Our target is a DUF3088 domain-containing protein from Alphaproteobacteria.

Here is its sequence: MKDTLYILTPGFEDPAYPGKTFYCWHCALMEGVLASFPDLADRLDVRRIAWPKPRRDVAELLGEDNQSLPVLILAEGGFINDKDAILAALTERHGFPHPHP

And here is the 75-residue minibinder we start from: MKEEEKELVARLTFKNGETVEVYVYKRNGKPYALFDIYDKNGEYKFPMVFYSKDDDKPLEEIIERGIRFIERLLQ

The predicted pose of the binder on its target:
């Protein structure tokens, strides 16, 4: 069983800002980390989902109030939805290099 | 989905001066352990949540796993 990392698919629209497309900063960071260390990234189950809520898979597992992405779901049960804590967990669990201070 | 009201069950202080508040709650009858992490100045940092993947571990084991996990992260 692998840890699962949920990431927002970039290039989404937000009705509050018509005519613009967006990406999530923290999700883009995760993509860059995964791309930089592909052998380590293969240890994860990476899932890309669309921006609009409800984000069904996440909401059903974690609750409607816990749909923020990125989220790392631990294979043993648990989740982390903070960017810095996710990066630390990737280092500790999977051997990713540390983010440079 | 309605969650049961969370209950504080522990406060921990780590060697680096950071603190953690451990709450328990249930979701759909399933126990969850919420760890709220605060920096050395008492400012909230981030949460982590732990549960049993297959609903086969008791709450005490879930909390212990969370404590060990956070100890490694806060080094």

Every structure and effect you'll hear about is a computed prediction, and none has been confirmed by experiment.

## Step 1: F46M and Y51E

We begin with two changes to the binder, F46M and Y51E, and the variant is predicted to bind much more weakly. F46, on the binder's fourth strand, rests against target D82 and A85. Y51, in the following loop, lies over target G77 and G78, with a backbone hydrogen bond to G77. With both rings gone, the binder cannot be placed reliably, and we can't divide the blame. We keep the starting design.

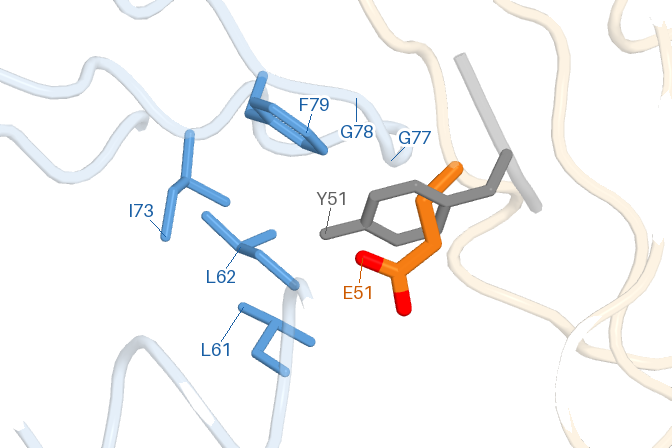
Y51E laid onto the earlier pose, with the old side chain gray, the new one orange, and target residues, including G77 and G78, blue. Throughout, dashed lines are the polar contacts of just the one model drawn; the text follows the consensus of the predictions, so the two can differ.

## Step 2: Y51N and L73Y

Now we pair Y51N with L73Y. Predicted binding is far weaker. L73, on the binder's helix, sits against A88, A89 and E92 of a target helix. Tyrosine may be too bulky there, or asparagine may cover too little surface at binder position 51, but we have no trustworthy complex to inspect.

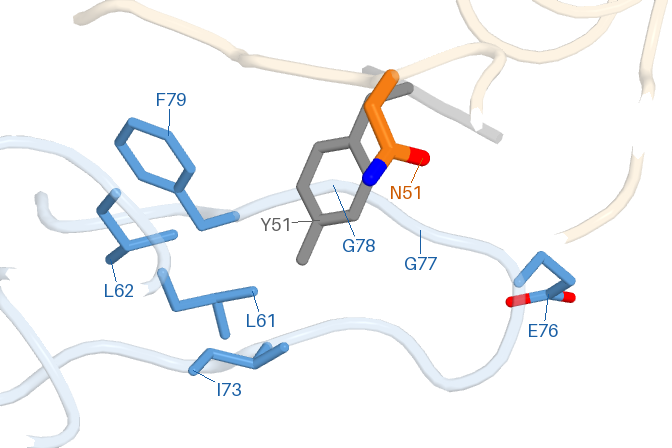
Y51N overlaid on the earlier pose, near target I73, G77, G78 and F79.

## Step 3: F50Y

F50Y adds just a hydroxyl group, and the design is predicted to bind much more weakly. F50, on the binder's fourth strand, touches target L74, whereas the tyrosine version finds no dependable placement. My reading is that a polar group is costly in this hydrophobic spot.

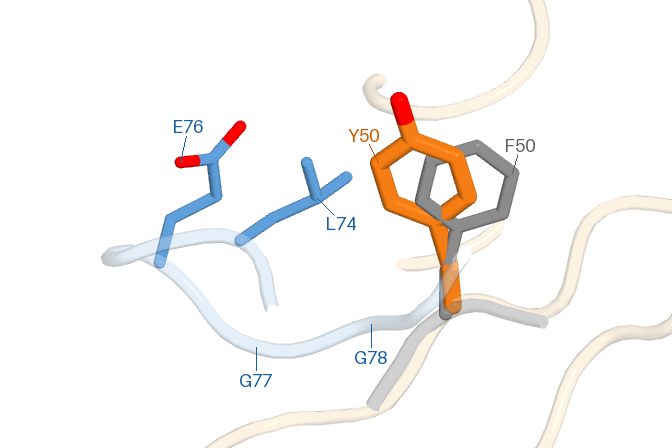
F50Y beside target L74, E76, G77 and G78.

## Step 4: F46A and R72K

With F46A and R72K together, we get much weaker predicted binding. Alanine still touches target D82 but no longer reaches A85. On the binder's helix, lysine keeps the salt bridge to target E92 and gives up arginine's close packing.

Elsewhere, binder Y51 loses its backbone bond to target G77. Binder R65 gains a salt bridge to target E76, and binder F69 reaches target A89, but these gains evidently don't compensate. This step alone can't separate the two changes.

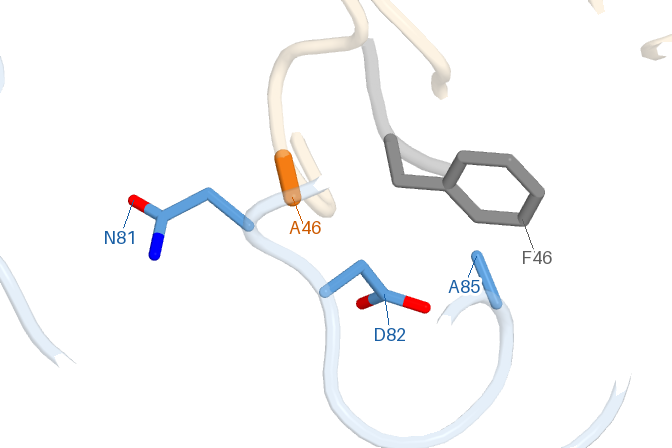
F46A with target N81, D82 and A85.

## Step 5: Y51W

What about a larger ring, Y51W? It is predicted to bind more weakly. Tryptophan keeps the backbone bond to target G77 and the contacts with G77 and G78, and it also reaches target L62, I73 and F79. So the contacts don't explain the loss, and touching more of the target is no guarantee of improvement.

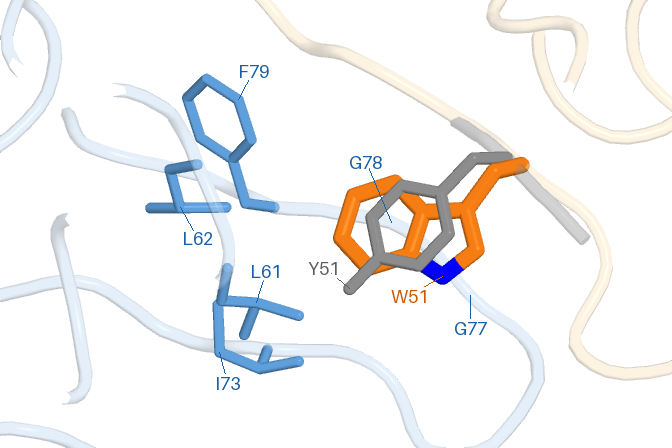
Y51W among target L62, I73, G77, G78 and F79.

## Step 6: Y32K

On the binder's third strand we make Y32K, and predicted binding weakens sharply. The tyrosine donates a hydrogen bond to the backbone of target L61. Lysine could in principle do that too, but the binder's position becomes uncertain. Perhaps its flexible chain and compact charged tip suit this site poorly.

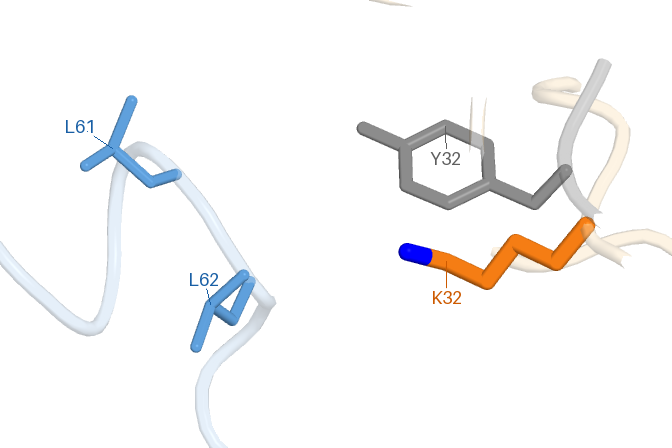
Y32K next to target L61 and L62.

## Step 7: K45V

K45V, on the binder's fourth strand, gives a design expected to bind more weakly. Both lysine and valine only graze target D82, so the contacts offer no clear reason.

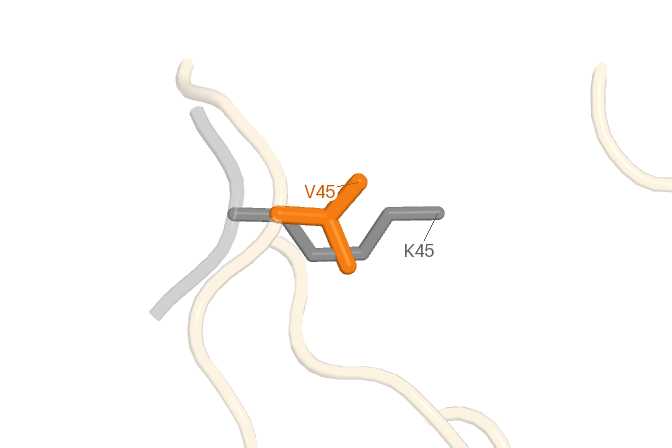
K45V, with no target residue near enough to be drawn.

## Step 8: M48K and L73I

Next come M48K and L73I, a pair predicted to bind far more weakly. M48, on the binder's fourth strand, lies against target I80, and binder L73 meets the target helix. The variant has no reliable docking arrangement. A charge beside I80 is a plausible cause, as is a beta-branched residue in the binder's helix, but neither is tested alone.

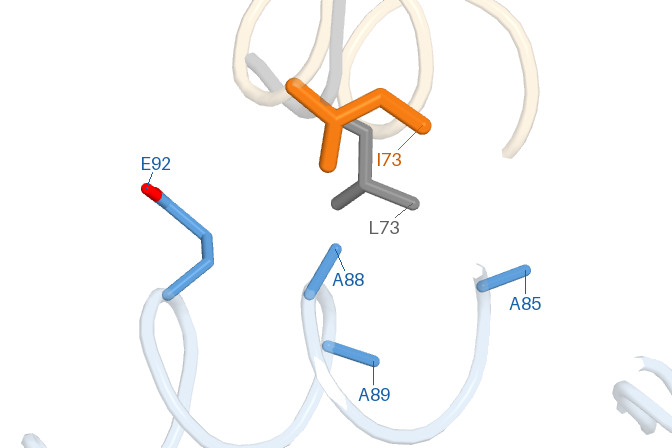
L73I laid onto the earlier pose, facing target A85, A88, A89 and E92.

## Step 9: R27A and K45L

Combining R27A with K45L leaves predicted binding about the same. R27, on the binder's second strand, hydrogen bonds to the backbone of target A59, E60 and L61 and touches L62 and G63. Alanine makes no lasting contact, while the new leucine only brushes target D82. Unless the changes offset each other, those hydrogen bonds seem to bring little net benefit. We keep neither change.

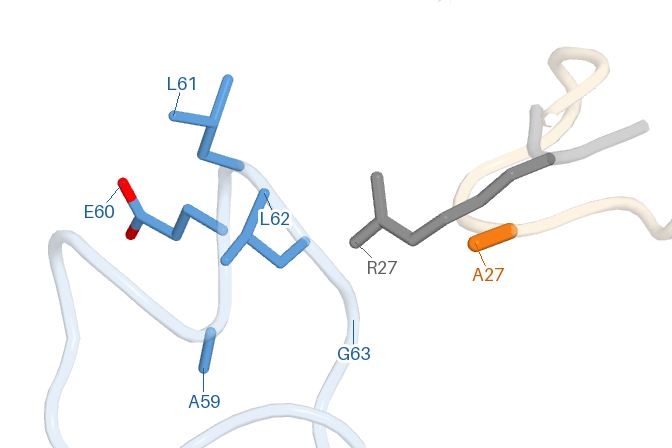
R27A opposite target A59 through G63.

## Step 10: K53V

With K53V, in a binder loop, the design is predicted to bind about as tightly as before. Valine still touches target E76, though the backbone hydrogen bond to that residue disappears. That bond appears dispensable, but with nothing gained, lysine stays.

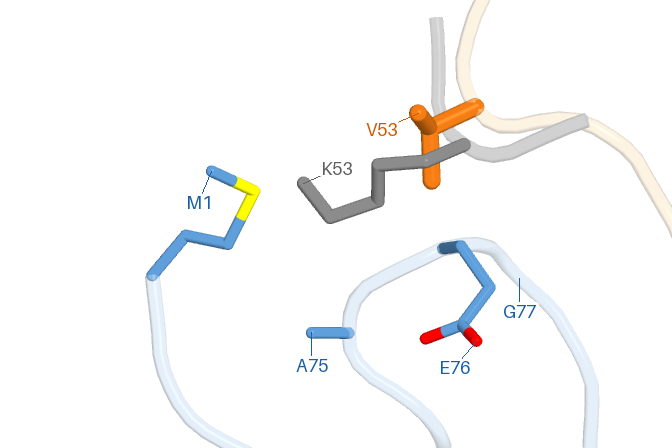
K53V near target M1, A75, E76 and G77.

## Step 11: Y51A

Here we make Y51A by itself, and binding is predicted to be much weaker. Without the ring lying over target G77 and G78, the binder has no convincing placement. Glycines leave their backbone exposed, which probably suits a flat ring. Losing this tyrosine could therefore be enough to account for steps 1 and 2, although their other changes may hurt too.

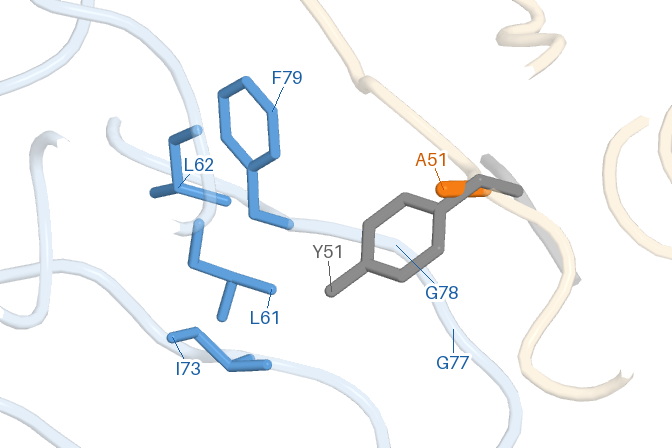
Y51A superimposed on the earlier pose, by target I73, G77, G78 and F79.

## Step 12: R72K

Taken alone, R72K makes no appreciable difference to predicted binding. Lysine stays against target E92, this time without the salt bridge. Think back to step 4: this points to F46A as the likelier cause of that loss. The starting sequence is still the best design so far.

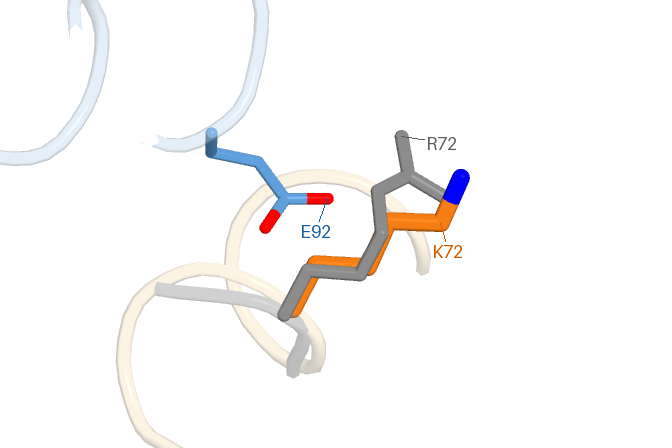
R72K alongside target E92.

## Step 13: R27F and M48I

Now we try R27F with M48I, and the design is predicted to bind more tightly. Phenylalanine gives up arginine's hydrogen bonds and settles against target L61, L62 and G63, while isoleucine keeps methionine's contact with target I80. A ring may suit those leucines, and a less flexible side chain may suit I80, but we can't credit either separately. We carry both forward in the best design so far.

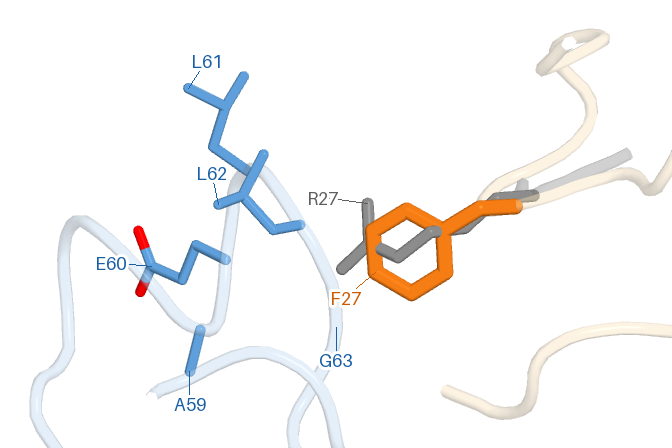
R27F with target A59, E60, L61, L62 and G63.

## Step 14: F46I and I48V

On that new background, F46I plus I48V weakens predicted binding. Isoleucine at binder position 46 touches target D82 but loses A85, just as alanine did. Valine still meets target I80, with a smaller side chain. The pattern suggests that reaching A85 matters, though the valine may share responsibility.

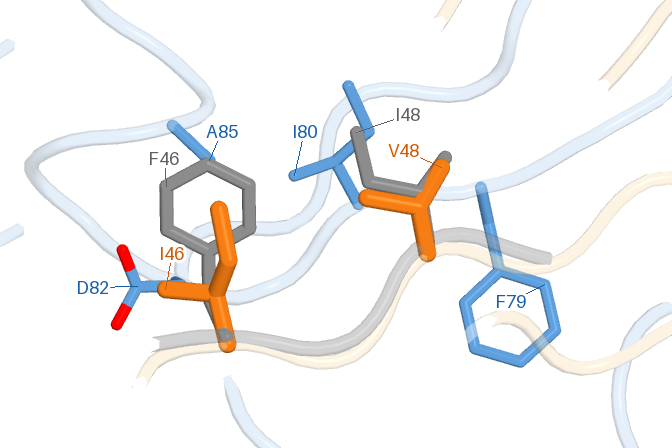
F46I and I48V with target F79, I80, D82 and A85.

## Step 15: F27N and F69Y

The variant with F27N and F69Y is predicted to bind more weakly than the best design so far. Asparagine trades the ring's packing for a hydrogen bond to the backbone of target L61. On the binder's helix, F69 touches target L74, I80 and R93, whereas tyrosine retains only R93.

Binder N28 also gains a bond to the backbone of target E60, and binder L73 loses target A89. The new polar contacts apparently don't repay the lost hydrophobic ones, whichever change matters more.

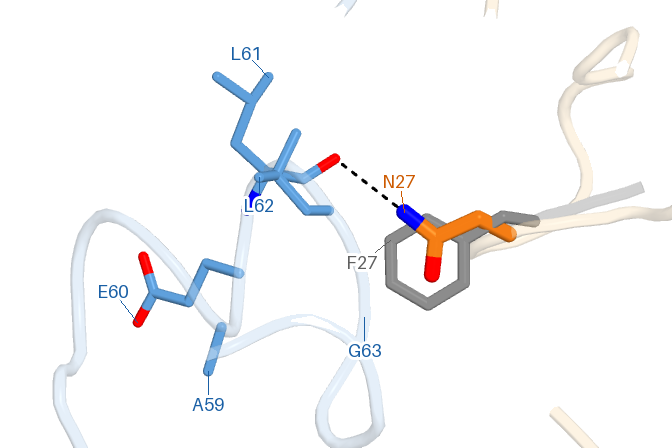
F27N facing target A59 through G63.

## Step 16: Y32R

We return to the binder's third strand with Y32R, and predicted binding tightens. Arginine preserves tyrosine's hydrogen bond to the backbone of target L61, and binder K53 regains its packing against target E76.

Remember that lysine here fared very badly, albeit in the starting design, so positive charge alone is an unlikely explanation. Arginine's longer reach and flat tip may present the hydrogen bond better, though the contacts don't settle it. We carry this change forward.

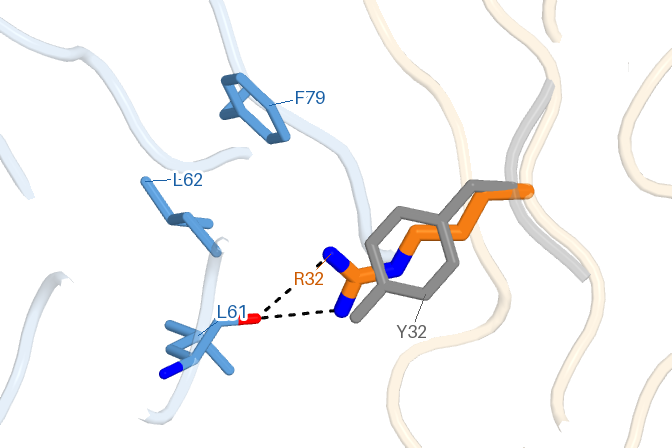
Y32R beside target L61, L62 and F79.

## Step 17: R65F

R65F, on the binder's helix, is predicted to leave binding essentially unchanged. Phenylalanine stays against target E76 but loses arginine's hydrogen bonds to the backbone of target E76 and G77. Those bonds may add little, or the ring may make up for them. We keep the arginine.

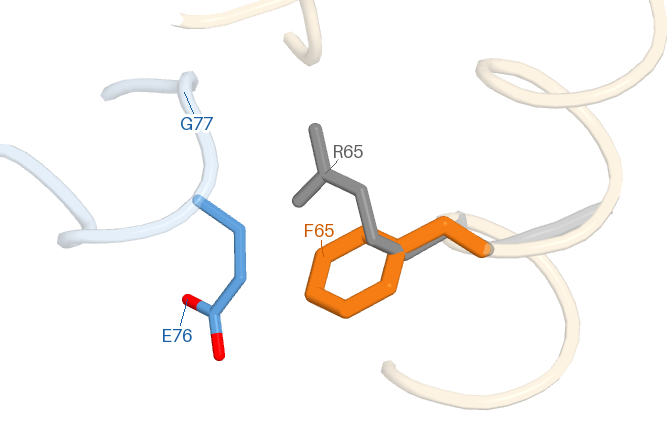
R65F next to target E76 and G77.

## What this target wants

The overall best design carries R27F, Y32R and M48I, and is predicted to bind much more tightly than the start, with a confidently modelled interface.

Here is its sequence: MKEEEKELVARLTFKNGETVEVYVYKFNGKPRALFDIYDKNGEYKFPIVFYSKDDDKPLEEIIERGIRFIERLLQ

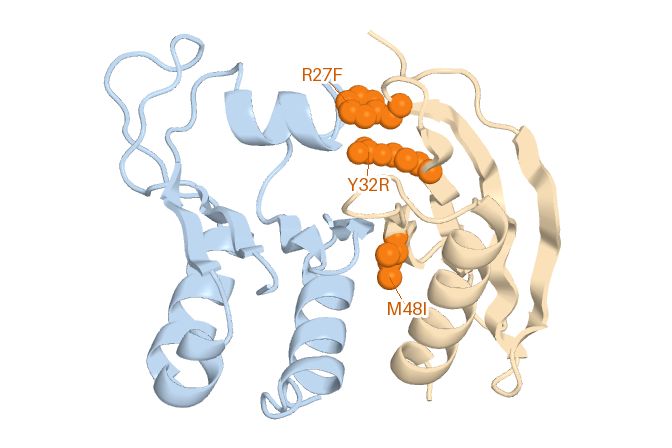
The whole final complex, with the target pale blue, the binder pale orange, and side chains that differ from the start as orange spheres.

So what do the predictions favor? They favor a binder that pairs its backbone with the target's strand, binder V49 with target F79 and binder Y51 with target G77, and surrounds that pairing with hydrophobic side chains.

On the binder, that means tyrosine at 51 over the target's glycines, phenylalanine at 50 against target L74, and probably phenylalanine at 46 to reach target A85. Paired changes also support isoleucine at 48 and phenylalanine at 69 around target I80, and leucine at 73 against the target helix. Near target L61 and L62, the favored combination is phenylalanine at binder position 27 with arginine at 32.

Binder positions 53, 65 and 72 are more forgiving, each giving up polar bonding at little predicted cost. The predictions argue against replacing binder Y51, even with a larger ring, against a hydroxyl at 50, and against lysine at 32 or valine at 45. More tentatively, they discourage charged or polar groups beside target I80.